Q: The target is an EfeO-type cupredoxin-like domain-containing protein from Geodermatophilaceae: MLVGCGGNGNGGGNGGDAAPVPEGIGEVTVAADGVQEVTVQTQDDYEFTPDRFTVAPGTVRLTVRNVATHMTHNLEFDEGEGPEAIDAGVDFLGPGQEKTIEFEVSVPGEHPFTCTFHTAQGQFGTMIVRQDG

The starting nanobody, numbered sequentially along its chain, is: EVQLVESGGGLVQAGGSLRLSCAASGFTFSDNQMGWYRQAPGKQRVVVASITDDGYTEYSNSVKGRFTISRDNAKNTVYLQMNSLKPEDTAVYYCAKQADDDYDSGGRDPYYWGQGTQVTVSS

A model of the two together, with the target as the first chain:
């Protein structure tokens, strides 16, 4: 039906439970060139999948994959809302399209991002830049 | 080579209307999603509207109900009809072509943008 759990009350999955990651969506991995890679998916709704992911300081290669059949989405980092400016973004993606961008982050903190077509519908996410070490 | 040429900008009083045009060449226009972006003074370039190759449209919340994107595939032209203009609509307006799947820039792709047309809305 739906995944309505909004907190840590559903058990997080650490320790005794393996959480399945069936397609690598949202996993941050380090490519052969040392760059952190992550894919965020959009679809025929008003959500980013995942709506939150964590990177270390360094270079990020972000792919946004729009698997929608009808909807157009984008991904824009919210101006002035993070610990540093990110001058990259995905301008718009039609149904079935994807785009990869690369950018640098160096300051720990949160970077909210938005689909600016769907702000009223609450299409938001957050990239977290963790502390080194 | 992809070329996008915007026209139709100008100075208009609040409450007025303008129609922007974007003449496109160098690609199969009817196969491509097109869009309009704007950059206000001191702000980042942000999406205004998009239209798919089969005519599905999307709008930013700030322009919904006031602006209309359309396309004429016979003329390789995309339009933005802007009604009920407000001073906050003052910006350079850019026509944009759908990004190619194989493009991997570290930012936005400048080859798929026009040079822009200025819209100024006075109070």
């Amino acid at each position: 039906m739906l995944v309505g759990c909004g907190g840590n009350g559903n058990g997080g999955g650490n320790g005794g439970d393996a959480a399945p990651v069936p397609e690598g969506i949202g996993e941050v991995t380090v490519a052969a060139d040392g760059v952190q890679e992550v894919t965020v998916q959009t679809q025929d709704d008003y959500e980013f999948t995942p709506d939150r992911f964590t990177v270390a300081p360094g270079t990020v290669r972000l792919t946004v994959r729009n698997v929608a059949t009808h909807m157009t989405h984008n991904l824009e980092f919210d101006e002035g809302e993070g610990p540093e400016a990110i001058d990259a973004g995905v301008d718009f993606l039609g149904p079935g399209q994807e785009k990869t961008i690369e950018f640098e982050v160096s300051v720990p903190g949160e970077h909210p991002f938005t689909c600016t077509f769907h702000t009223a519908q609450g299409q938001f996410g957050t990239m977290i830049v963790r502390q080194d070490g | 080579e992809v070329q996008l040429v915007e026209s139709g900008g100008g100075l208009v009083q609040a409450g007025g209307s303008l129609r922007l045009s974007c003449a496109a060449s160098g690609f199969t226009f009817s196969d491509n999603q097109m869009g309009w972006y704007r950059q206000a003074p001191g702000k980042q370039r942000v999406v205004v509207a998009s239209i798919t190759d089969d005519g599905y449209t999307e709008y930013s919340n700030s322009v919904k109900g006031r602006f209309t994107i359309s396309r004429d595939n016979a003329k390789n032209t995309v339009y933005l009809q802007m009604n009920s203009l407000k001073p906050e609509d003052t910006a350079v307006y850019y026509c944009a072509k759908q990004a190619d799947d194989d493009y991997d820039s570290g930012g936005r792709d400048p080859y798929y943008w026009g040079q822009g047309t200025q819209v100024t809305v006075s109070s």

A: All structures and binding outcomes here are computed predictions, untested by experiment.

Q: Is the nanobody's S50D mutant an upgrade or a downgrade?

A: A predicted downgrade, so Ser50 stays. This CDR2 serine rests against the target's Phe117, and with aspartate the nanobody cannot be placed reliably. A larger, charged group probably suits that aromatic surface poorly.

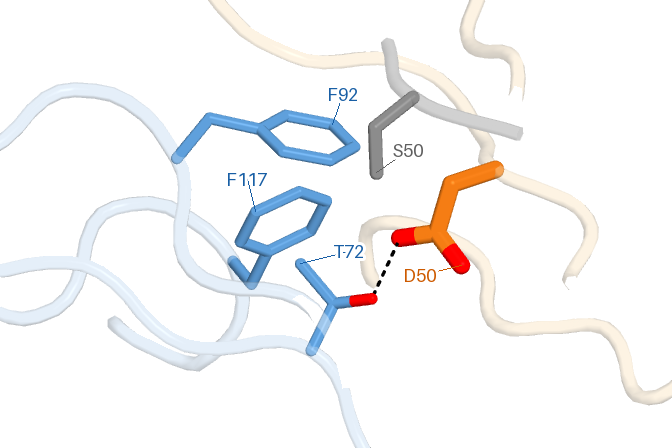
S50D near target Thr72, Phe92 and Phe117, with the old side chain gray, the new one orange and target residues blue. Throughout, dashed lines are the polar contacts of just the one model drawn; the discussion ignores those that don't recur across predictions.

Q: Does S50Y lose or gain affinity?

A: It is predicted to lose affinity and is set aside. No dependable binding arrangement emerges. Tyrosine could in principle stack on the target's Phe117, but serine's spot may lack room for a ring.

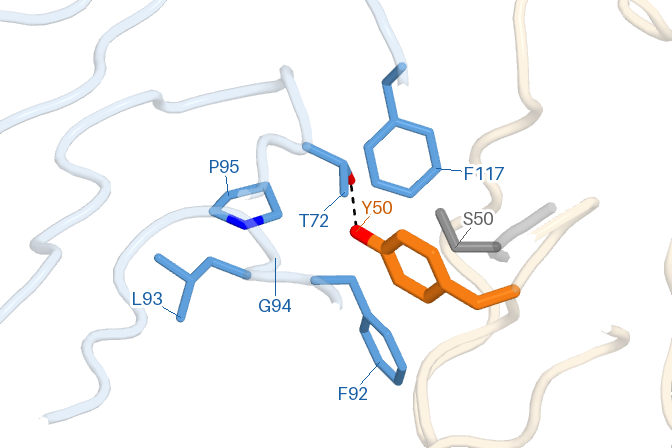
S50Y with target Thr72, Phe92, Pro95 and Phe117.

Q: What is the expected effect of D104S, in CDR3?

A: It is expected to enhance binding and is carried forward. Asp104 only grazes the target's Thr100, whereas Ser104 forms a backbone-to-backbone hydrogen bond with it. Binder residues Asp101, Asp102 and Tyr103 also gain hydrogen bonds, to target Lys99, Thr100 and Glu102 respectively. A small, neutral residue may let the loop settle along this target strand.

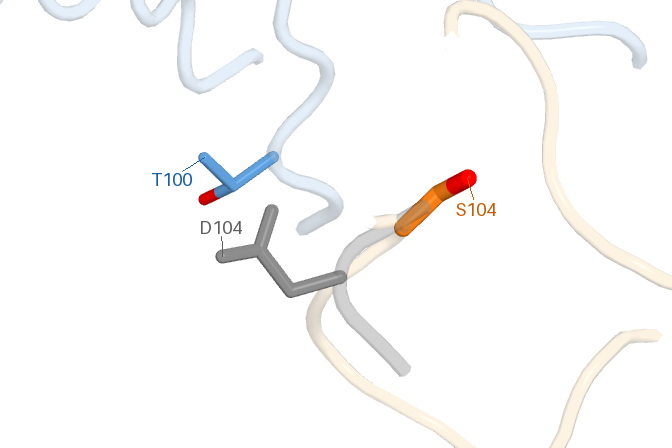
D104S beside target Thr100.

Q: Is binding worse or better with E58L?

A: Much worse in the prediction, so Glu58 stays. This CDR2 glutamate lies against target Thr72, Phe117 and His118, hydrogen-bonding to the histidine. Leucine's side chain cannot make that bond, which may be why the modelled complex becomes uncertain.

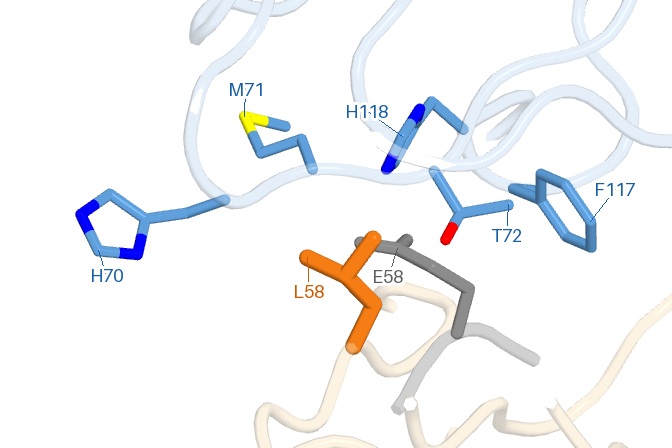
E58L with target Thr72, Phe117 and His118.

Q: Is Y111I worth synthesizing for tighter binding?

A: Likely so: predicted binding improves, and it joins D104S. In CDR3, Tyr111 leans on target Asp91 and Phe92 and hydrogen-bonds to the Phe92 backbone. Isoleucine hardly reaches either, but the binder's Gln98 now bonds to that backbone. Removing the ring may give Gln98 access.

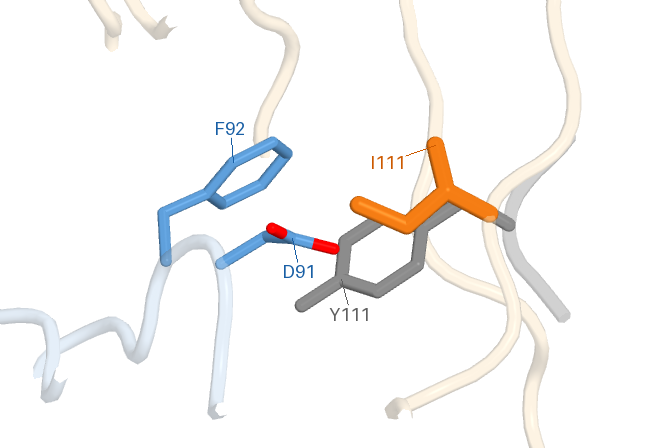
Y111I beside target Asp91 and Phe92.

Q: Is S50I a step up or down?

A: A large predicted step down, and it is dropped. Ser50 now only brushes target Thr72 and Phe117, while isoleucine presses on both and on Phe92. The binder's Tyr56 gains contact with target Met71 but loses its hydrogen bond to His70, and the binder's Gln33 loses its bond to target Gly94. The bulk seems to displace neighbouring polar contacts.

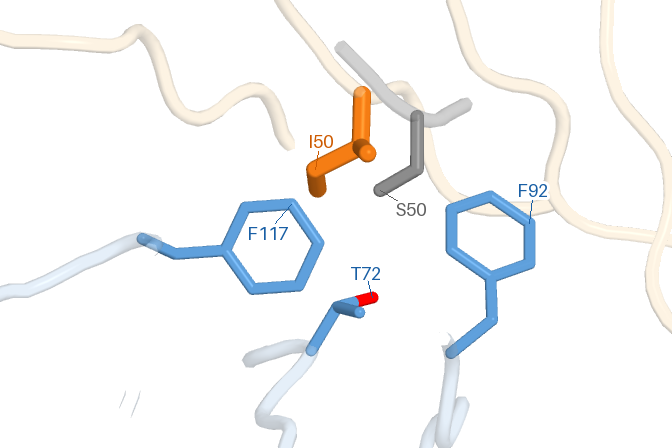
S50I among target Thr72, Phe92 and Phe117.

Q: Does R108N gain or lose affinity against the best design so far?

A: It is predicted to lose a great deal, so Arg108 stays. This CDR3 arginine forms salt bridges with target Glu76, Asp87 and Asp91 and lies over Ala88 and Gly89. Asparagine gives no trustworthy complex, probably because it lacks the reach and charge for that acidic patch.

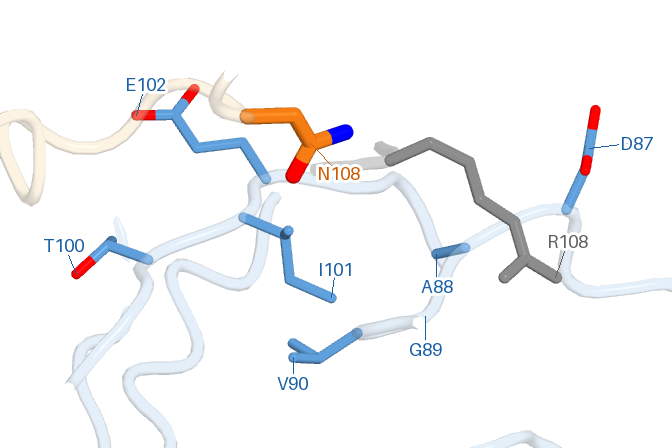
R108N laid onto the earlier design's pose, near target Asp87, Ala88 and Gly89.

Q: What should G35N do to binding?

A: It is expected to diminish binding sharply and is not kept. Gly35, in CDR1, just skims the target's Phe92, and with asparagine the nanobody's placement is unclear. There may be no space for a side chain here.

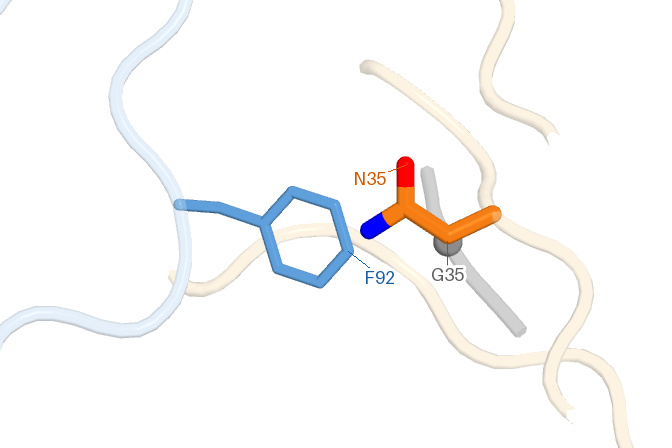
G35N beside target Phe92.

Q: Is binding better or worse with D54K and D109T together?

A: Better, as modelled, and both are carried forward. Position 54, in CDR2, has no steady target contact either way. In CDR3, Thr109 still touches target Lys99 but gives up aspartate's salt bridge, while the binder's Ser50 gains contact with target Phe92. Shedding negative charge may suit this acidic target, though neither change can be credited alone.

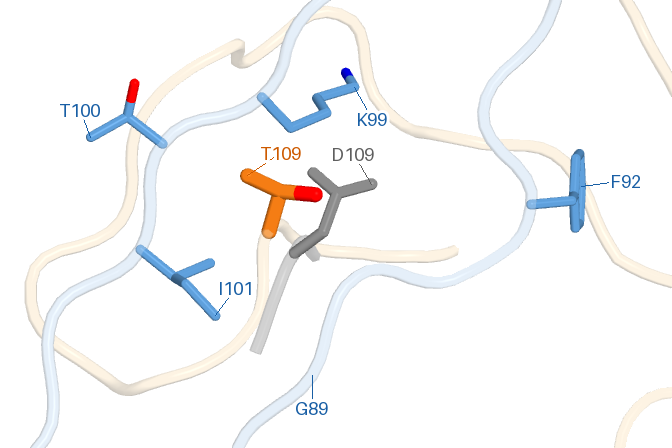
D109T with target Phe92, Lys99 and Thr100.

Q: Would Y103D be worth making?

A: No, it is predicted to bind far worse. Tyr103, in CDR3, covers target Thr100 and Glu102 and hydrogen-bonds to the latter, whereas aspartate holds no lasting contact. The backbone bonds from binder Asp102 and Ser104 to target Thr100 vanish too. Losing the ring and facing a like charge may peel the loop away.

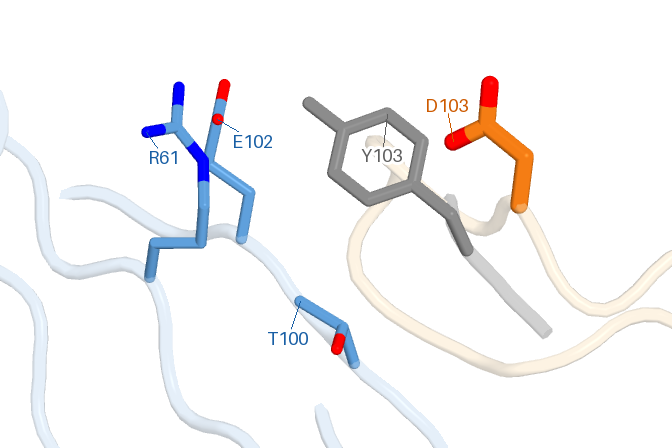
Y103D with target Arg61, Thr100 and Glu102.

Q: Is T109Q an upgrade or a downgrade?

A: Neither; the prediction is a sideways move, so Thr109 stays. Glutamine keeps the contact with target Lys99 and adds a hydrogen bond to the Thr100 backbone, and binder Gln44 bonds to target Glu79. However, binder Tyr37 and Ser50 lose their packing against target Asp91 and Phe92 respectively, so the effects may cancel.

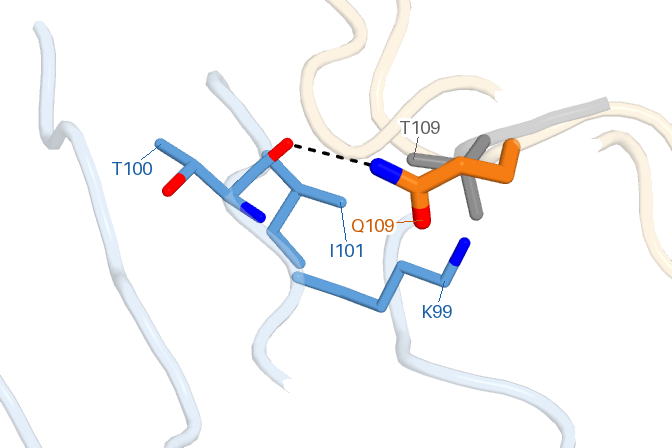
T109Q beside target Lys99, Thr100 and Ile101.

Q: Does affinity rise or fall with D101P?

A: Predicted affinity falls, so Asp101 remains in CDR3. Its backbone hydrogen-bonds to target Lys99, which proline scarcely meets. Nearby contacts shift, with binder Tyr103 trading packing against target Glu102 for Arg61. Proline's rigid ring may distort the loop.

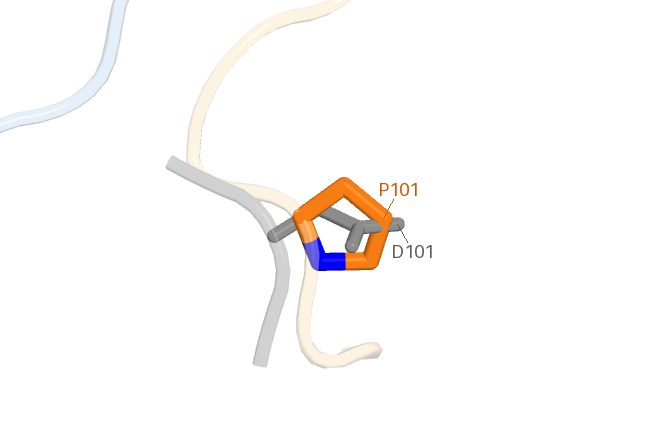
Close-up of D101P, with no target residue near enough to be drawn.

Q: What effect is expected from I111F?

A: It is expected to weaken binding, so Ile111 stays. Isoleucine now contacts target Asp91. Phenylalanine reaches Phe92 as well, but the binder's Ser50 loses its own contact with that residue. Together with the tyrosine result, this suggests an aromatic ring fits less well here.

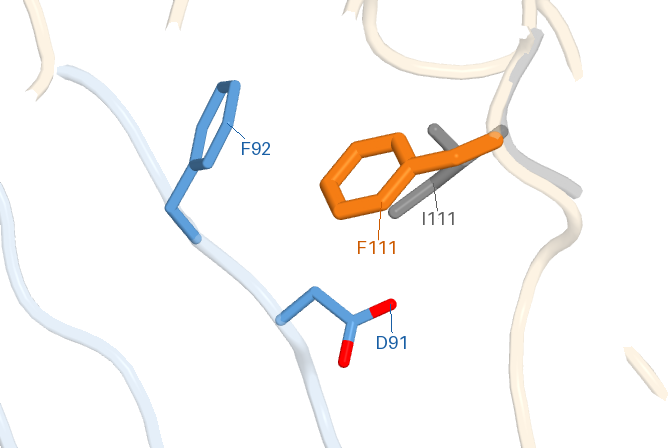
I111F beside target Asp91 and Phe92.

Q: Is binding worse or better with S105R?

A: Better in the prediction, making this the best design so far. Both side chains at this CDR3 position only graze target Glu102, and binder Tyr37 loses packing against target Asp91, so the contacts do not explain the gain. Longer-range attraction to the acidic target is one possibility.

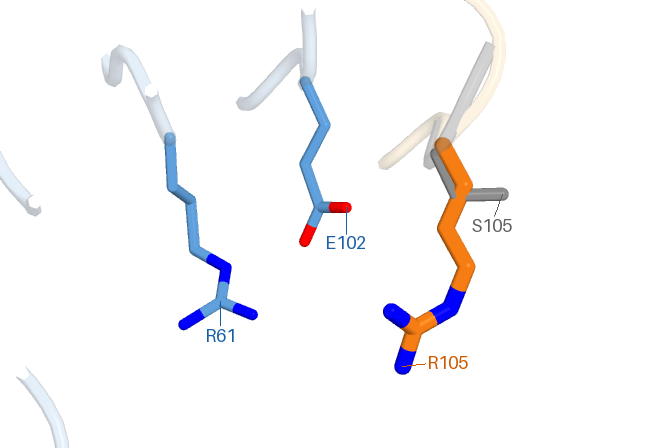
S105R near target Arg61 and Glu102.

Q: Is I111L worth synthesizing to tighten binding?

A: Probably not; computed binding is about unchanged, and Ile111 is retained. Leucine touches target Phe92 as well as Asp91, and binder Ala99 gains a backbone hydrogen bond to target Lys99. Either branched aliphatic side chain appears adequate.

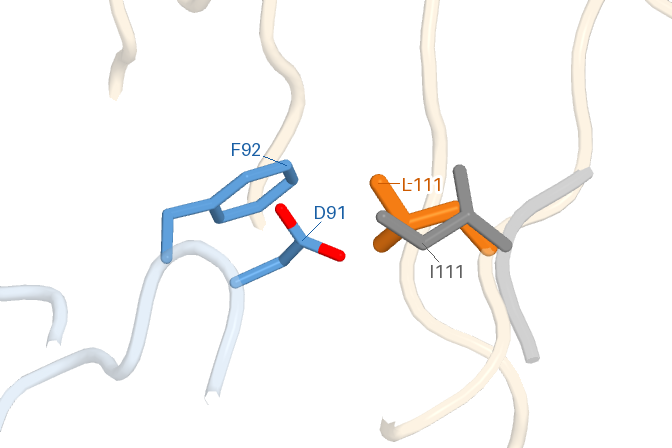
I111L with target Asp91 and Phe92.

Q: Is Q98I combined with R108N an upgrade or a downgrade?

A: A severe predicted downgrade, so neither is kept. These CDR3 changes remove Gln98's hydrogen bond to the target's Phe92 backbone and Arg108's salt bridges to target Glu76 and Asp91, and no convincing complex forms. R108N was already damaging alone, so the part played by Q98I is unknown.

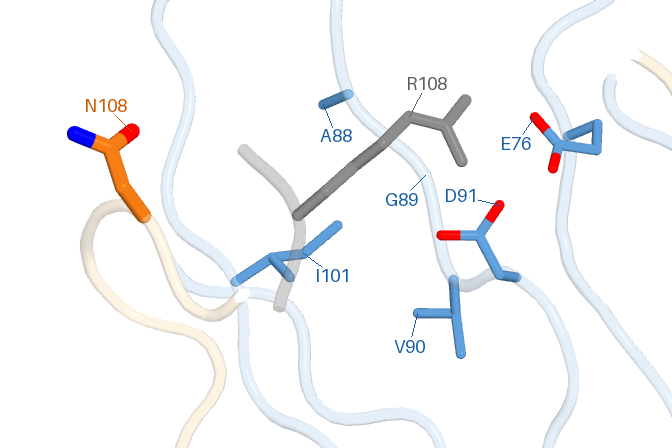
R108N laid onto the earlier design's pose, near target Glu76, Gly89 and Asp91.

Q: Does R108L lose or gain affinity?

A: It is predicted to lose heavily and is discarded, with no reliable fit to the target. Leucine might mimic arginine's hydrocarbon stem against target Ala88 and Gly89, but cannot pair with Glu76 or Asp91. As with asparagine, the missing charge and length are the likely cause.

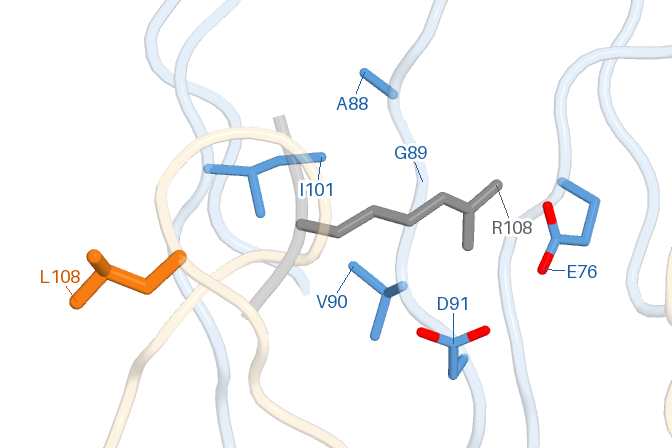
R108L laid onto the earlier design's pose, near target Glu76, Ala88 and Asp91.

Q: What is the expected effect of R105T?

A: It is expected to diminish binding, so Arg105 stays. Threonine, like arginine, makes only glancing contact with target Glu102, leaving no clear structural explanation. Arginine outranks both serine and threonine, which fits a benefit from positive charge.

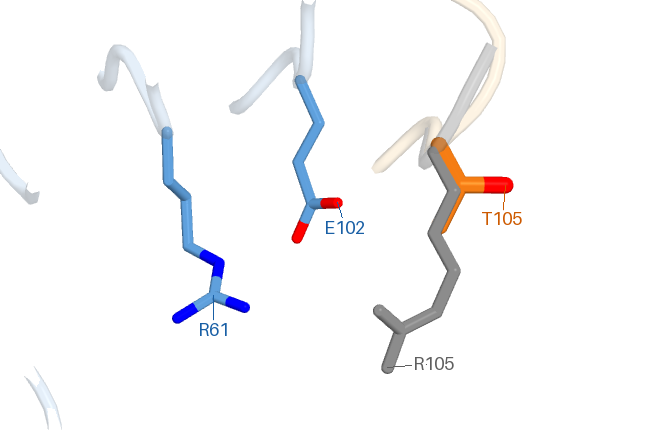
R105T near target Arg61 and Glu102.

Q: Which design is best overall?

A: The one carrying D54K, D104S, S105R, D109T and Y111I. It is predicted to bind far better than the start, with a confidently modelled interface: EVQLVESGGGLVQAGGSLRLSCAASGFTFSDNQMGWYRQAPGKQRVVVASITDKGYTEYSNSVKGRFTISRDNAKNTVYLQMNSLKPEDTAVYYCAKQADDDYSRGGRTPIYWGQGTQVTVSS

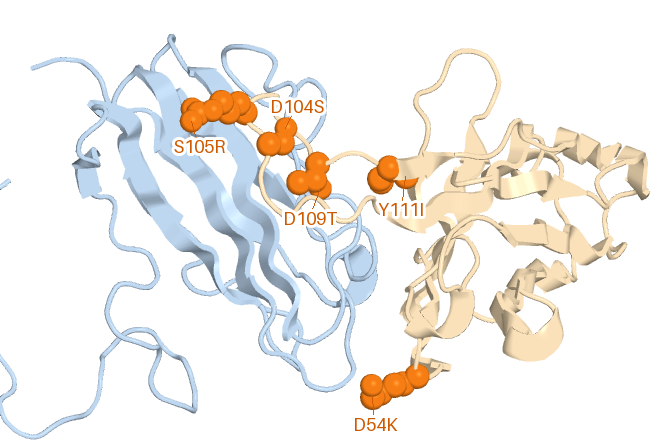
The final complex, with the target pale blue, the binder pale orange and side chains that differ from the start as orange spheres.

Q: What does this target want from a binder?

A: The predictions favor a CDR3 whose backbone pairs with the target strand from Lys99 to Glu102, supported by the binder's aromatic Tyr103 and small, neutral Ser104. They favor long, positive Arg108 against target Glu76 and Asp91, and hydrogen-bonding Glu58 against target His118. Around the target's Phe92, binder Gln33, Tyr37 and Gln98 supply packing and hydrogen bonds.

On the binder, they also prefer small residues at 35 and 50, isoleucine or leucine at 111, arginine at 105, and Lys54 with threonine or glutamine at 109. They disfavor bulk at 35 or 50, leucine at 58, proline at 101, aspartate at 103 or 104, neutral replacements at 108 and aromatic rings at 111.